# Reading a Designed Interface, Mutation by Mutation

The target is a universal stress family protein from Nitrosotalea.

Target sequence: MDKSYRNILVPYDGSMYSQKALKMAIEMAKSFDSFIYLVNVVDVSTVNPPGQILSKGKRKTLEQIKNSIMISTESHLKEIGINYKNSGIVIKSVVLEGDVTRELLKFIQDNDIDLTIIGSKGRSGISKVLTLGSTSRKISELAKCPVIIMH

Starting binder design, the first incumbent: MDEDIYEELKKKGISKEEIELFKLLIETLGSKDITDEEKKYFKKLEKSFKRNFPKPYKFYKKYFKKLNQ

This is the structural model for those sequences.
């Protein structure tokens, strides 16, 4: 049998749309014996003050806060992956740092992602308007793999 | 921190560490010696925190701001 959809990407931000995307990915993985990459992108790397702008104490505090955000995000994402452990599906939880669209597109290329399942909107984009959020629109336009958008 | 507050945190899936992190951020933003330029970068971190941890952010706005008056 030809193995299609071996590596499935699920961008995850805890919204109802990303939760639906993960559930669909689990169902697809059962059928295709797939690995799931559960990925969250955190934007703390963009906070990088030049040289001596911060006092030494404030620089230490800034780095402490950045590191703690990354650690807490990673812990939350791993907990979600563990909740599906009994399904027999391999879920790899990954936290990326940077611009959401750029990091996801890079991840798709770097990890041979052959299917992306993404929510139509994120946490901040929940509205009654029937338009795609900016991330899902850009991924559907630019990704070099099939994209399923969960409404 | 009050025992009732800790039980509310557990029910909402909010860790004590997340609240303490946000408290540190707000205390730094309010420090007497913070410069306008320094404040700019800690405000960027606040935006990142709100985006990634909306439950702790909302909890802090509701409960801890009242306690710190």
């Amino acid at each position: 049998m030809d193995k299609s959809y071996r590596n499935i990407l699920v961008p995850y931000d805890g919204s109802m749309y990303s939760q639906k995307a993960l559930k669909m990915a689990i169902e697809m993985a059962k059928s295709f014996d797939s690995f799931i990459y559960l990925v969250n992108v955190v934007d703390v790397s963009t906070v990088n003050p030049p040289g001596q702008i911060l006092s030494k104490g404030k620089r230490k505090t800034l780095e402490q806060i950045k590191n703690s955000i990354m650690i807490s995000t990673e812990s939350h994402l791993k907990e979600i992956g563990i909740n599906y452990k009994n399904s027999g599906i391999v879920i790899k939880s990954v936290v990326l740092e940077g611009d959401v669209t750029r990091e996801l597109l890079k991840f798709i290329q770097d990890n041979d992602i052959d299917l992306t399942i993404i929510g139509s909107k994120g946490r901040s984009g929940i509205s009654k308007v029937l338009t795609l959020g900016s991330t899902s629109r850009k991924i559907s336009e630019l990704a070099k793999c099939p994209v399923i958008i969960m409404h | 921190m009050d025992e009732d507050i800790y039980e509310e945190l557990k029910k909402k899936g909010i860790s004590k560490e997340e609240i303490e992190l946000f408290k540190l951020l707000i205390e730094t933003l309010g420090s007497k010696d913070i410069t306008d330029e320094e404040k700019k970068y800690f405000k960027k971190l606040e935006k990142s925190f709100k985006r990634n941890f909306p439950k702790p952010y909302k909890f802090y706005k509701k409960y801890f701001k009242k306690l710190n008056q």

Everything below, structures and outcomes alike, is computed rather than measured: binding is judged by a model's own score for the interface, and no experiment has tested it.

## Round 1: Positions 18, 24 and 25

Problem: Three mutations fall on the binder's helix 2: Glu18Gln, Leu24Met and Leu25His. Leu24 packs against the target's Thr61 and Ile65, Leu25 also rests on Ile65, and Glu18 only grazes Ser72. Can this helix face take the new side chains?

Solution: The trio is predicted to weaken binding by a large margin, so the incumbent stays. The model finds no reliable placement for the variant, leaving no new contacts to read. One plausible factor is that histidine is more polar than the leucine it replaces beside greasy Ile65, but the three mutations are not separated.

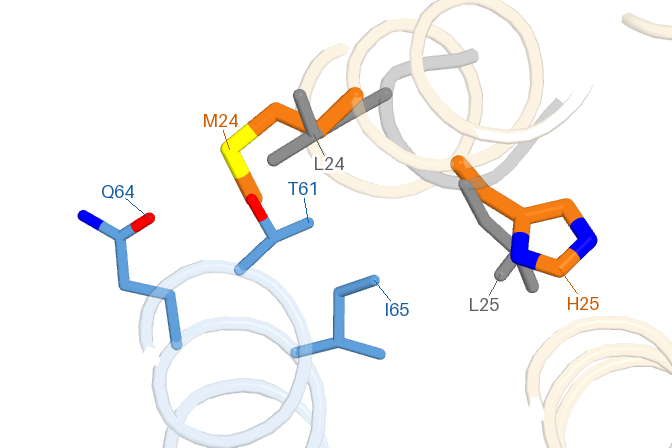
Close-up of Leu24Met and Leu25His, old side chains gray and new ones orange, with the target's Thr61, Gln64 and Ile65 in blue. Only one of the repeated predictions is pictured each time, with dashes for its possible hydrogen bonds; only those that persist from model to model count as bonds in the text.

## Round 2: Positions 38 and 51

Problem: On helix 3, the mutations are Glu38Lys and Arg51Tyr. Glu38 forms a salt bridge with the target's Lys58, packs on Leu54 and Lys58, and hydrogen-bonds to the backbone of Ser55. Arg51 sits loosely near Asp43, Arg123 and Ser124. What follows when Glu38's charge is reversed?

Solution: This pair is strongly disfavored by the calculation, and the incumbent is unchanged. Again no trustworthy pose emerges. A likely reason is that Lys38 would set a positive charge against the positive Lys58, though Arg51Tyr may contribute.

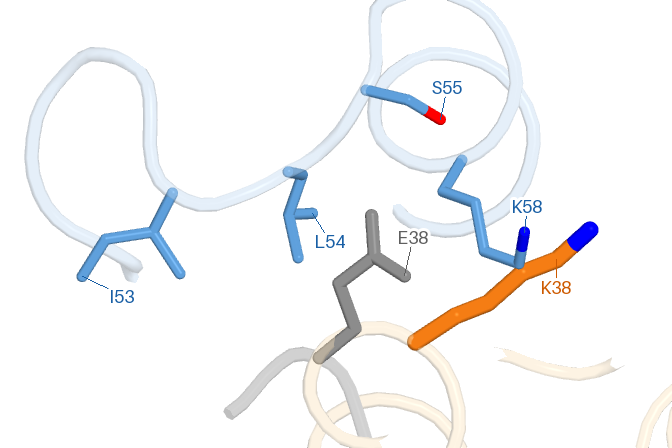
Close-up of Glu38Lys, with the variant laid onto the earlier design's pose, beside the target's Ile53, Leu54, Ser55 and Lys58.

## Round 3: Positions 42 and 44

Problem: Two mutations on helix 3 look mild: Phe42Leu and Lys44Arg. Phe42 packs among the target's Lys58, Thr61, Leu62 and Ile65, while Lys44 lies against Val47. Does keeping the general character of each residue suffice?

Solution: By the score, the variant is far inferior, and the incumbent remains. With no dependable pose, the contacts cannot explain why. Leucine is smaller than phenylalanine and has no aromatic ring, so poorer filling of the site is a reasonable guess, but Lys44Arg is not ruled out.

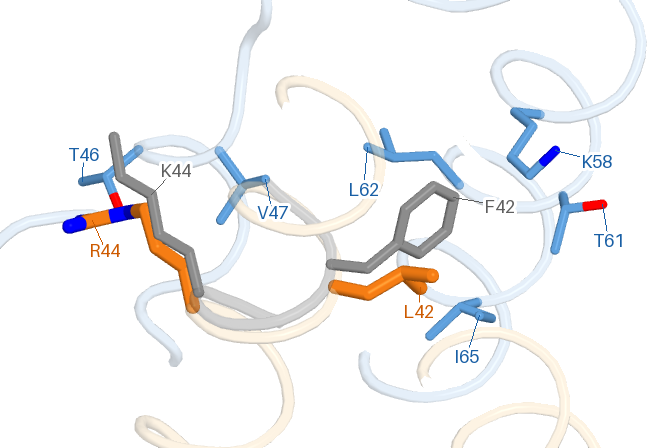
Close-up of Phe42Leu and Lys44Arg, with the variant laid onto the earlier design's pose, beside the target's Thr46, Val47, Lys58, Thr61, Leu62 and Ile65.

## Round 4: Positions 33, 37 and 41

Problem: The mutations are Asp33Gly in a loop, with Glu37Asp and Tyr41Val on helix 3. Asp33 has a salt bridge with the target's Lys58, Glu37 packs on Ile53, and Tyr41 covers Val47, Pro49, Pro50 and Ile53. How much does the interface depend on these three?

Solution: Predicted binding is essentially level, and the incumbent is kept. Gly33 makes no steady contact and Asp37 only skims Ile53, but Val41 packs on Pro49, Leu54 and Leu62. Perhaps a nonpolar residue at 41 offsets what is lost nearby; the combined result cannot confirm it.

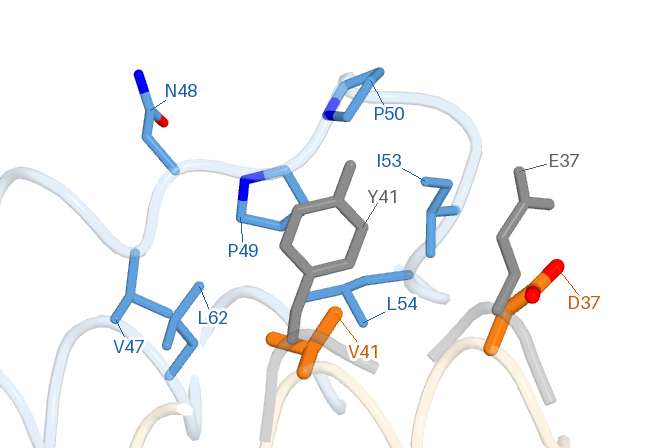
Close-up of Tyr41Val and Glu37Asp beside the target's Val47, Asn48, Pro49, Pro50, Ile53, Leu54 and Leu62.

## Round 5: Positions 19, 21 and 48

Problem: Ile19Leu and Leu21Ala alter helix 2, and Ser48Val alters helix 3. Ile19 has no steady target contact, Leu21 packs on the target's Ile65 and Ser68, and Ser48 hydrogen-bonds to Asp43. Is it wise to trade away a hydrogen bond and a large side chain?

Solution: The calculation strongly favors the trio, which becomes the new incumbent; all three mutations are carried forward. Val48 now packs on Asp43 and Val44, while Ala21 makes only light contact. Elsewhere, binder Ser15 gains a hydrogen bond to Ser72, and Glu17 packs on Ser68 and Ile71. Valine's nonpolar side chain probably suits Val44, but the gain belongs to the group.

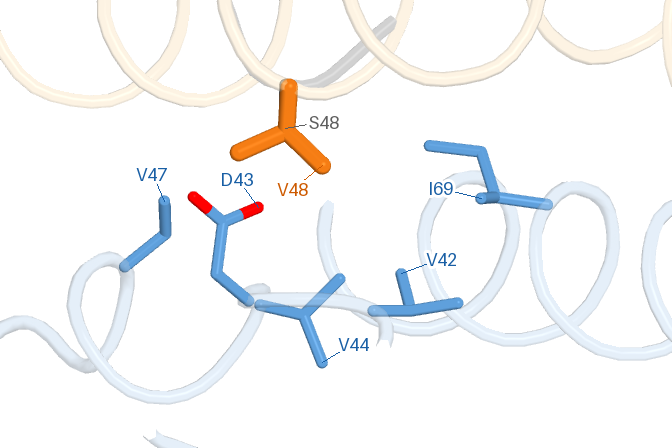
Close-up of Ser48Val beside the target's Val42, Asp43, Val44, Val47 and Ile69.

## Round 6: Positions 17, 49 and 54

Problem: From the new incumbent come Glu17Tyr on helix 2, Phe49Val on helix 3 and Pro54Val in a loop. Glu17 packs on the target's Ser68, Ile71 and Ser72, Phe49 on Ile69, and Pro54 on Arg123. Do these edge positions need their present side chains?

Solution: The score barely distinguishes the two designs, so the incumbent stays. Tyr17 and Val49 keep the same neighbors, and Val54 makes a hydrogen bond to Arg123 through its own backbone. Binder Glu18 loses its hydrogen bond to Ser72, while Glu20 gains one to Ser68. Such exchanges may roughly cancel.

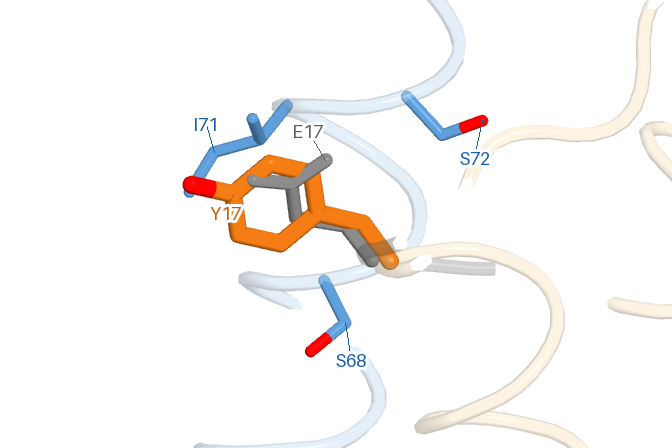
Close-up of Glu17Tyr beside the target's Ser68, Ile71 and Ser72.

## Round 7: Positions 21, 42 and 48

Problem: The mutations are Ala21Lys on helix 2, with Phe42Trp and Val48Glu on helix 3. Ala21 lightly touches the target's Ile65, Ser68 and Ile69; Phe42 packs on Leu54, Lys58, Thr61, Leu62 and Ile65; Val48 lies against Asp43 and Val44. Would a bigger ring and two charges add anything?

Solution: They are predicted to weaken binding greatly, and the incumbent holds. Trp42 keeps every listed neighbor but Ile65, Lys21 packs on Ser68, and Glu48 meets Val42 instead. The contacts of Ser15 and Glu17 with the target disappear. Placing acidic Glu48 near acidic Asp43 is a likely problem, though not an isolated one.

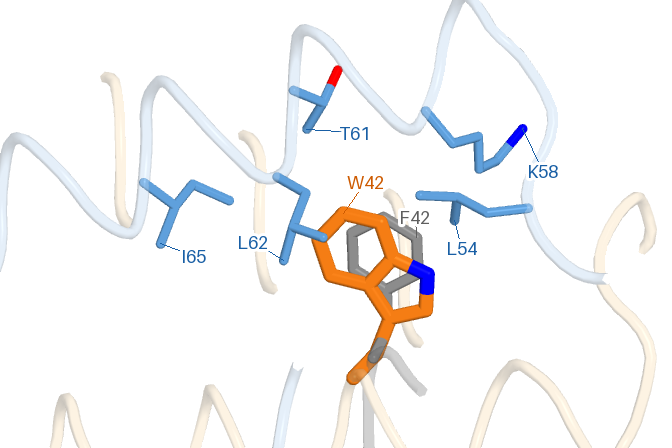
Close-up of Phe42Trp beside the target's Leu54, Lys58, Thr61, Leu62 and Ile65.

## Round 8: Positions 17 and 41

Problem: Glu17Asp shortens an acid on helix 2, and Tyr41Glu puts one on helix 3. Glu17 packs on the target's Ser68, Ile71 and Ser72; Tyr41 packs on Pro49 and Ile53. Can position 41 do without its aromatic ring?

Solution: No clear change is predicted, and the incumbent is retained. Asp17 still packs on Ile71 and Ser72, and Glu41 on Pro49 and Leu54. Binder Lys44 gains a hydrogen bond to the backbone of Thr46, but Phe42 loses Leu54 and Val48 loses Asp43. Gains and losses may balance here.

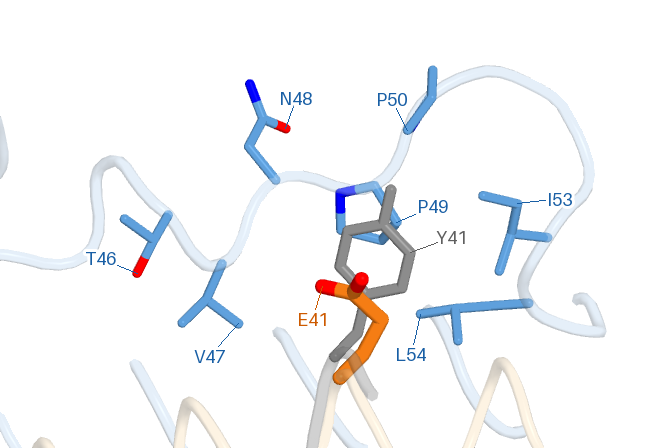
Close-up of Tyr41Glu beside the target's Thr46, Val47, Asn48, Pro49, Pro50, Ile53 and Leu54.

## Round 9: Positions 38, 41 and 52

Problem: Helix 3 takes three mutations: Glu38Gly, Tyr41Gln and Asn52Gly. Glu38 holds its salt bridge to the target's Lys58 and its hydrogen bond to the backbone of Ser55. Tyr41 packs on Pro49 and Ile53, and Asn52 lightly touches Val42, Asp43 and Arg123. What does stripping away side chains cost?

Solution: A great deal, according to the score: the variant is far inferior, and the incumbent stands. The binder shifts its position, Gly38 merely brushes Ile53 and Leu54, and Gln41 keeps only Pro49. Glycine has no side chain with which to pair with Lys58, which probably matters, but all three mutations share the result.

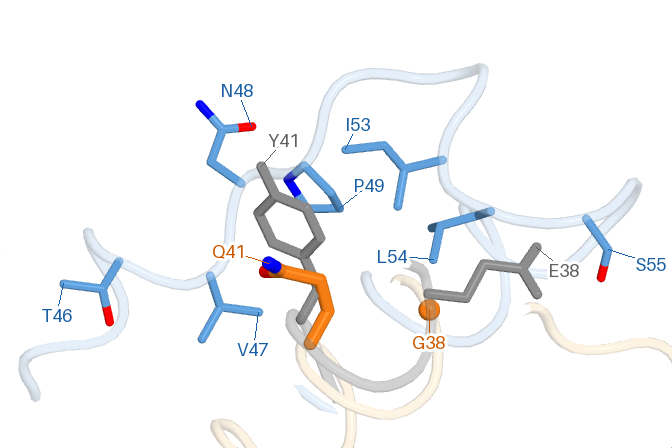
Close-up of Tyr41Gln and Glu38Gly beside the target's Thr46, Val47, Asn48, Pro49, Ile53, Leu54 and Ser55.

## Round 10: Positions 17 and 38

Problem: Glu17Asp on helix 2 returns, now with Glu38Met on helix 3. Glu17 packs on the target's Ser68, Ile71 and Ser72, and Glu38 has its salt bridge, packing and backbone hydrogen bond around Lys58, Leu54 and Ser55. Can greasy contact replace charge at 38?

Solution: The pair is disfavored by the calculation, and the incumbent does not change. Met38 does pack on Ile53 and Leu54, but the polar links to Lys58 and Ser55 are gone. Losing the charge pairing is the likelier cause, since Glu17Asp is neutral in its other pairing; that is suggestive, not proof.

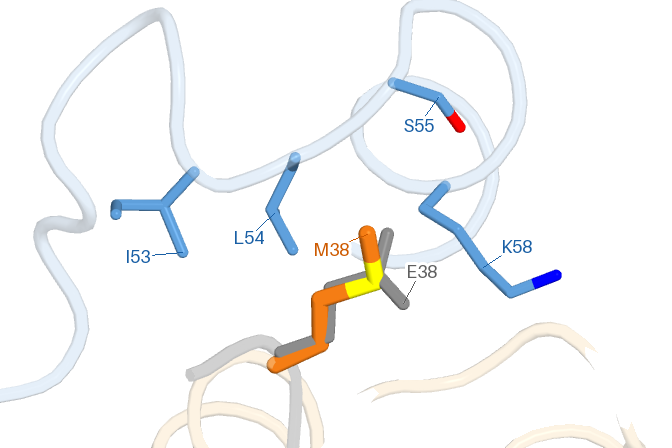
Close-up of Glu38Met beside the target's Ile53, Leu54, Ser55 and Lys58.

## Round 11: Positions 18 and 33

Problem: Glu18Gln on helix 2 is joined by Asp33Arg in a loop. Glu18 hydrogen-bonds to the target's Ser72, and Asp33 forms a salt bridge with Lys58. How does the interface respond to a reversed charge at 33?

Solution: Predicted binding is plainly weaker, and the incumbent survives. Gln18 packs on Ser72 without the hydrogen bond, while Arg33 scarcely meets Lys58. Like charges probably repel at 33; an earlier group containing uncharged Gly33 shows no such drop. Gln18 could also play a part.

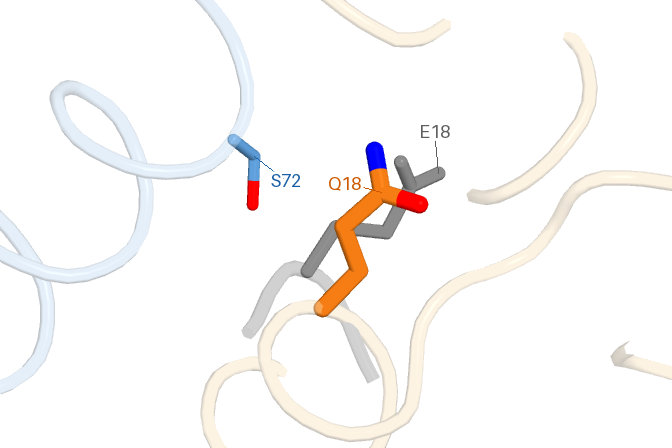
Close-up of Glu18Gln beside the target's Ser72.

## Round 12: Positions 18, 34 and 38

Problem: The mutations are Glu18Asn on helix 2, Ile34Thr in a loop and Glu38Arg on helix 3. Glu18 hydrogen-bonds to the target's Ser72, Ile34 packs on Lys58, and Glu38 pairs with Lys58 while also contacting Leu54 and the backbone of Ser55. Does arginine's length help it find another partner?

Solution: The score gives no sign of that: the variant is far inferior, and the incumbent remains. The model cannot settle on a pose, so no replacement contacts can be named. Positive Arg38 facing positive Lys58 is the simplest suspicion, with the other two mutations unresolved.

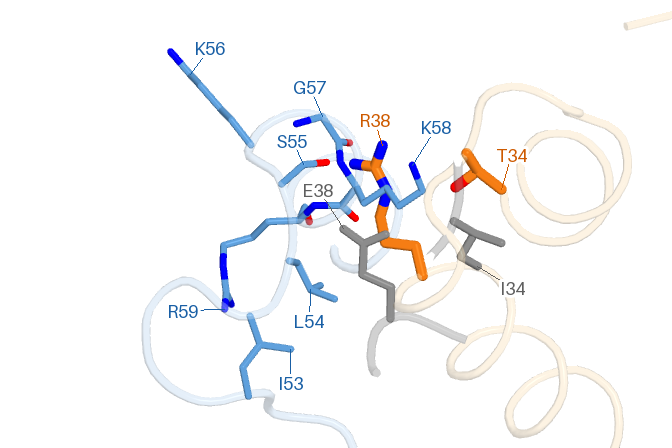
Close-up of Glu38Arg and Ile34Thr, with the variant laid onto the earlier design's pose, beside the target's Ile53, Leu54, Ser55, Lys56, Gly57, Lys58 and Arg59.

## Round 13: Positions 17, 21 and 42

Problem: Glu17Gln and Ala21Tyr change helix 2, and Phe42Glu changes helix 3. Glu17 packs on the target's Ser68, Ile71 and Ser72, Ala21 lightly touches Ile65, Ser68 and Ile69, and Phe42 packs on Leu54, Lys58, Thr61, Leu62 and Ile65. Could Glu42 make up for the lost ring by attracting Lys58?

Solution: The calculation says no, predicting much weaker binding, and the incumbent is kept. No reliable pose is available. An acid is a poor match for Leu54, Leu62 and Ile65, which may outweigh any attraction to Lys58, although bulky Tyr21 could also do harm.

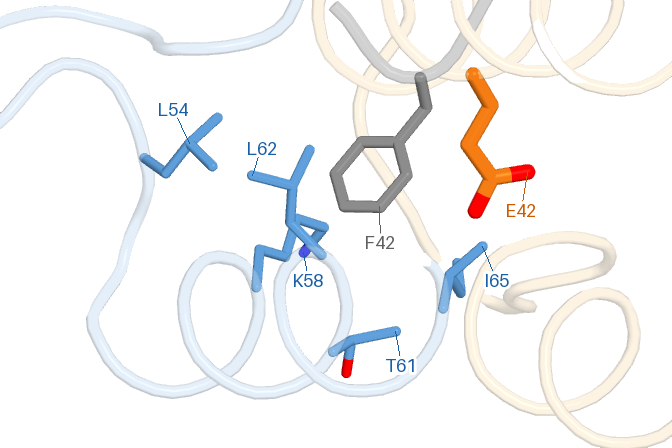
Close-up of Phe42Glu, with the variant laid onto the earlier design's pose, beside the target's Leu54, Lys58, Thr61, Leu62 and Ile65.

## Round 14: Positions 42, 45 and 53

Problem: Phe42Tyr and Leu45Tyr alter helix 3, and Phe53Leu alters a loop. Phe42 packs on the target's Leu54, Lys58, Thr61, Leu62 and Ile65; Leu45 on Val47, Leu62 and Ile65; Phe53 on Ile69 and Ser72. Do extra hydroxyl groups improve a mostly nonpolar patch?

Solution: Not in this combination, which is inferior by the score; the incumbent stays. Tyr42 hydrogen-bonds to the backbone of Lys58 and Leu62, but both new tyrosines lose Ile65. Leu53 keeps its neighbors, while Ser15 and Glu18 lose hydrogen bonds to Ser72. The new polar contacts apparently do not repay these losses.

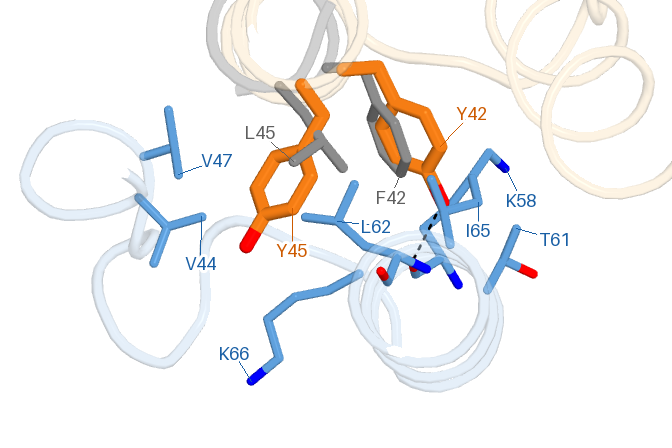
Close-up of Phe42Tyr and Leu45Tyr beside the target's Val44, Val47, Lys58, Thr61, Leu62, Ile65 and Lys66.

## Round 15: Positions 41 and 52

Problem: Tyr41Glu reappears on helix 3, this time with Asn52Gln. Tyr41 packs on the target's Pro49 and Ile53, while Asn52 only grazes Val42, Asp43 and Arg123. Does one extra carbon at 52 matter?

Solution: The pair is predicted to strengthen binding, and both mutations pass into a new incumbent. The binder's Gln52 hydrogen-bonds to Asn40 and Thr73 and packs on Val42 and Ile69. Glu41 hydrogen-bonds to the backbone of Asn48 and packs on Asn48, Leu54 and the target's own Gln52. The longer Gln52 probably reaches polar partners better; Tyr41Glu is neutral alongside Glu17Asp, which hints at 52 without proving it.

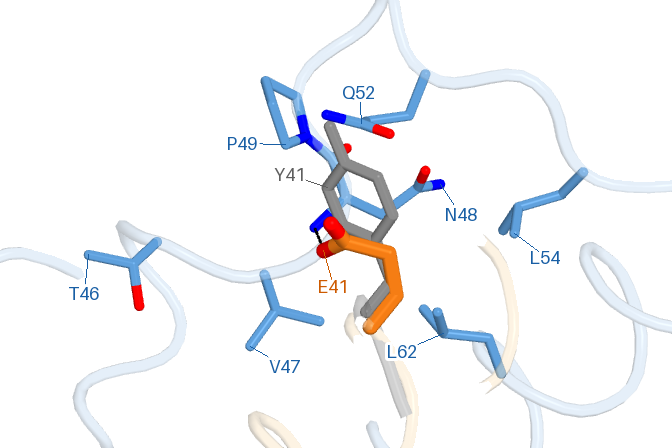
Close-up of Tyr41Glu beside the target's Thr46, Val47, Asn48, Pro49, Gln52, Leu54 and Leu62.

## Round 16: Positions 51 and 67

Problem: Arg51Lys on helix 3 is paired with Leu67Phe on helix 4. Arg51 loosely approaches the target's Asp43 and Arg123, and Leu67 has no steady target contact. Should either mutation register?

Solution: Neither leaves a clear mark: the score is about equal, and the incumbent stays. Lys51 lies loosely near Asp43, Val100 and Arg123, and Phe67 remains without steady contact. Keeping the positive charge at 51 may explain the small effect.

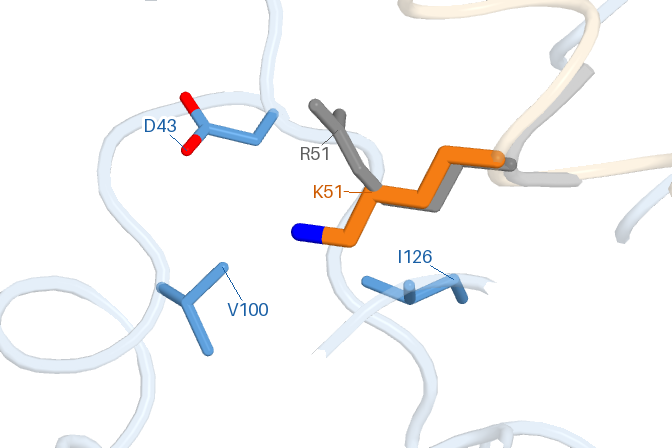
Close-up of Arg51Lys beside the target's Asp43, Val100 and Ile126.

## The overall best

The best design is the incumbent from Round 15, carrying Ile19Leu, Leu21Ala, Tyr41Glu, Ser48Val and Asn52Gln. Its predicted binding is far stronger than the starting design's.

Final design: MDEDIYEELKKKGISKEELEAFKLLIETLGSKDITDEEKKEFKKLEKVFKRQFPKPYKFYKKYFKKLNQ

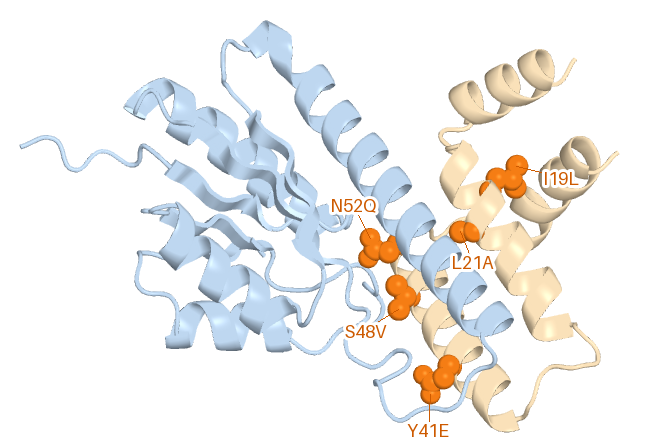
The whole final complex, with the target pale blue, the binder pale orange, and the side chains that differ from the start shown as orange spheres.

## What this target wants from a binder

The predictions favor a nonpolar core against the target's Thr61, Leu62 and Ile65, supplied by Leu24, Leu25, Phe42 and Leu45. Phenylalanine looks best at 42: leucine, tryptophan, glutamate and tyrosine all appear in weaker groups, though never alone.

Beside the core, position 38 favors glutamate, which can pair with Lys58 and reach Ser55. Lysine, arginine, glycine and methionine there all accompany losses. At 33, a positive charge is best avoided near Lys58, while glycine appears in a neutral group.

At the other end, the predictions favor valine at 48, near Val44, and glutamine at 52, near Asn40 and Thr73. Glutamate at 48 and glycine at 52 belong to losing groups. Small alanine at 21 is part of a strong gain, whereas lysine and tyrosine there accompany losses.

Position 41 is more forgiving: valine and glutamate both appear without loss, and glutamate joins the later gain. Position 17 also tolerates tyrosine or aspartate in neutral groups. Because every round combines mutations, these are preferences to test one at a time, not settled rules.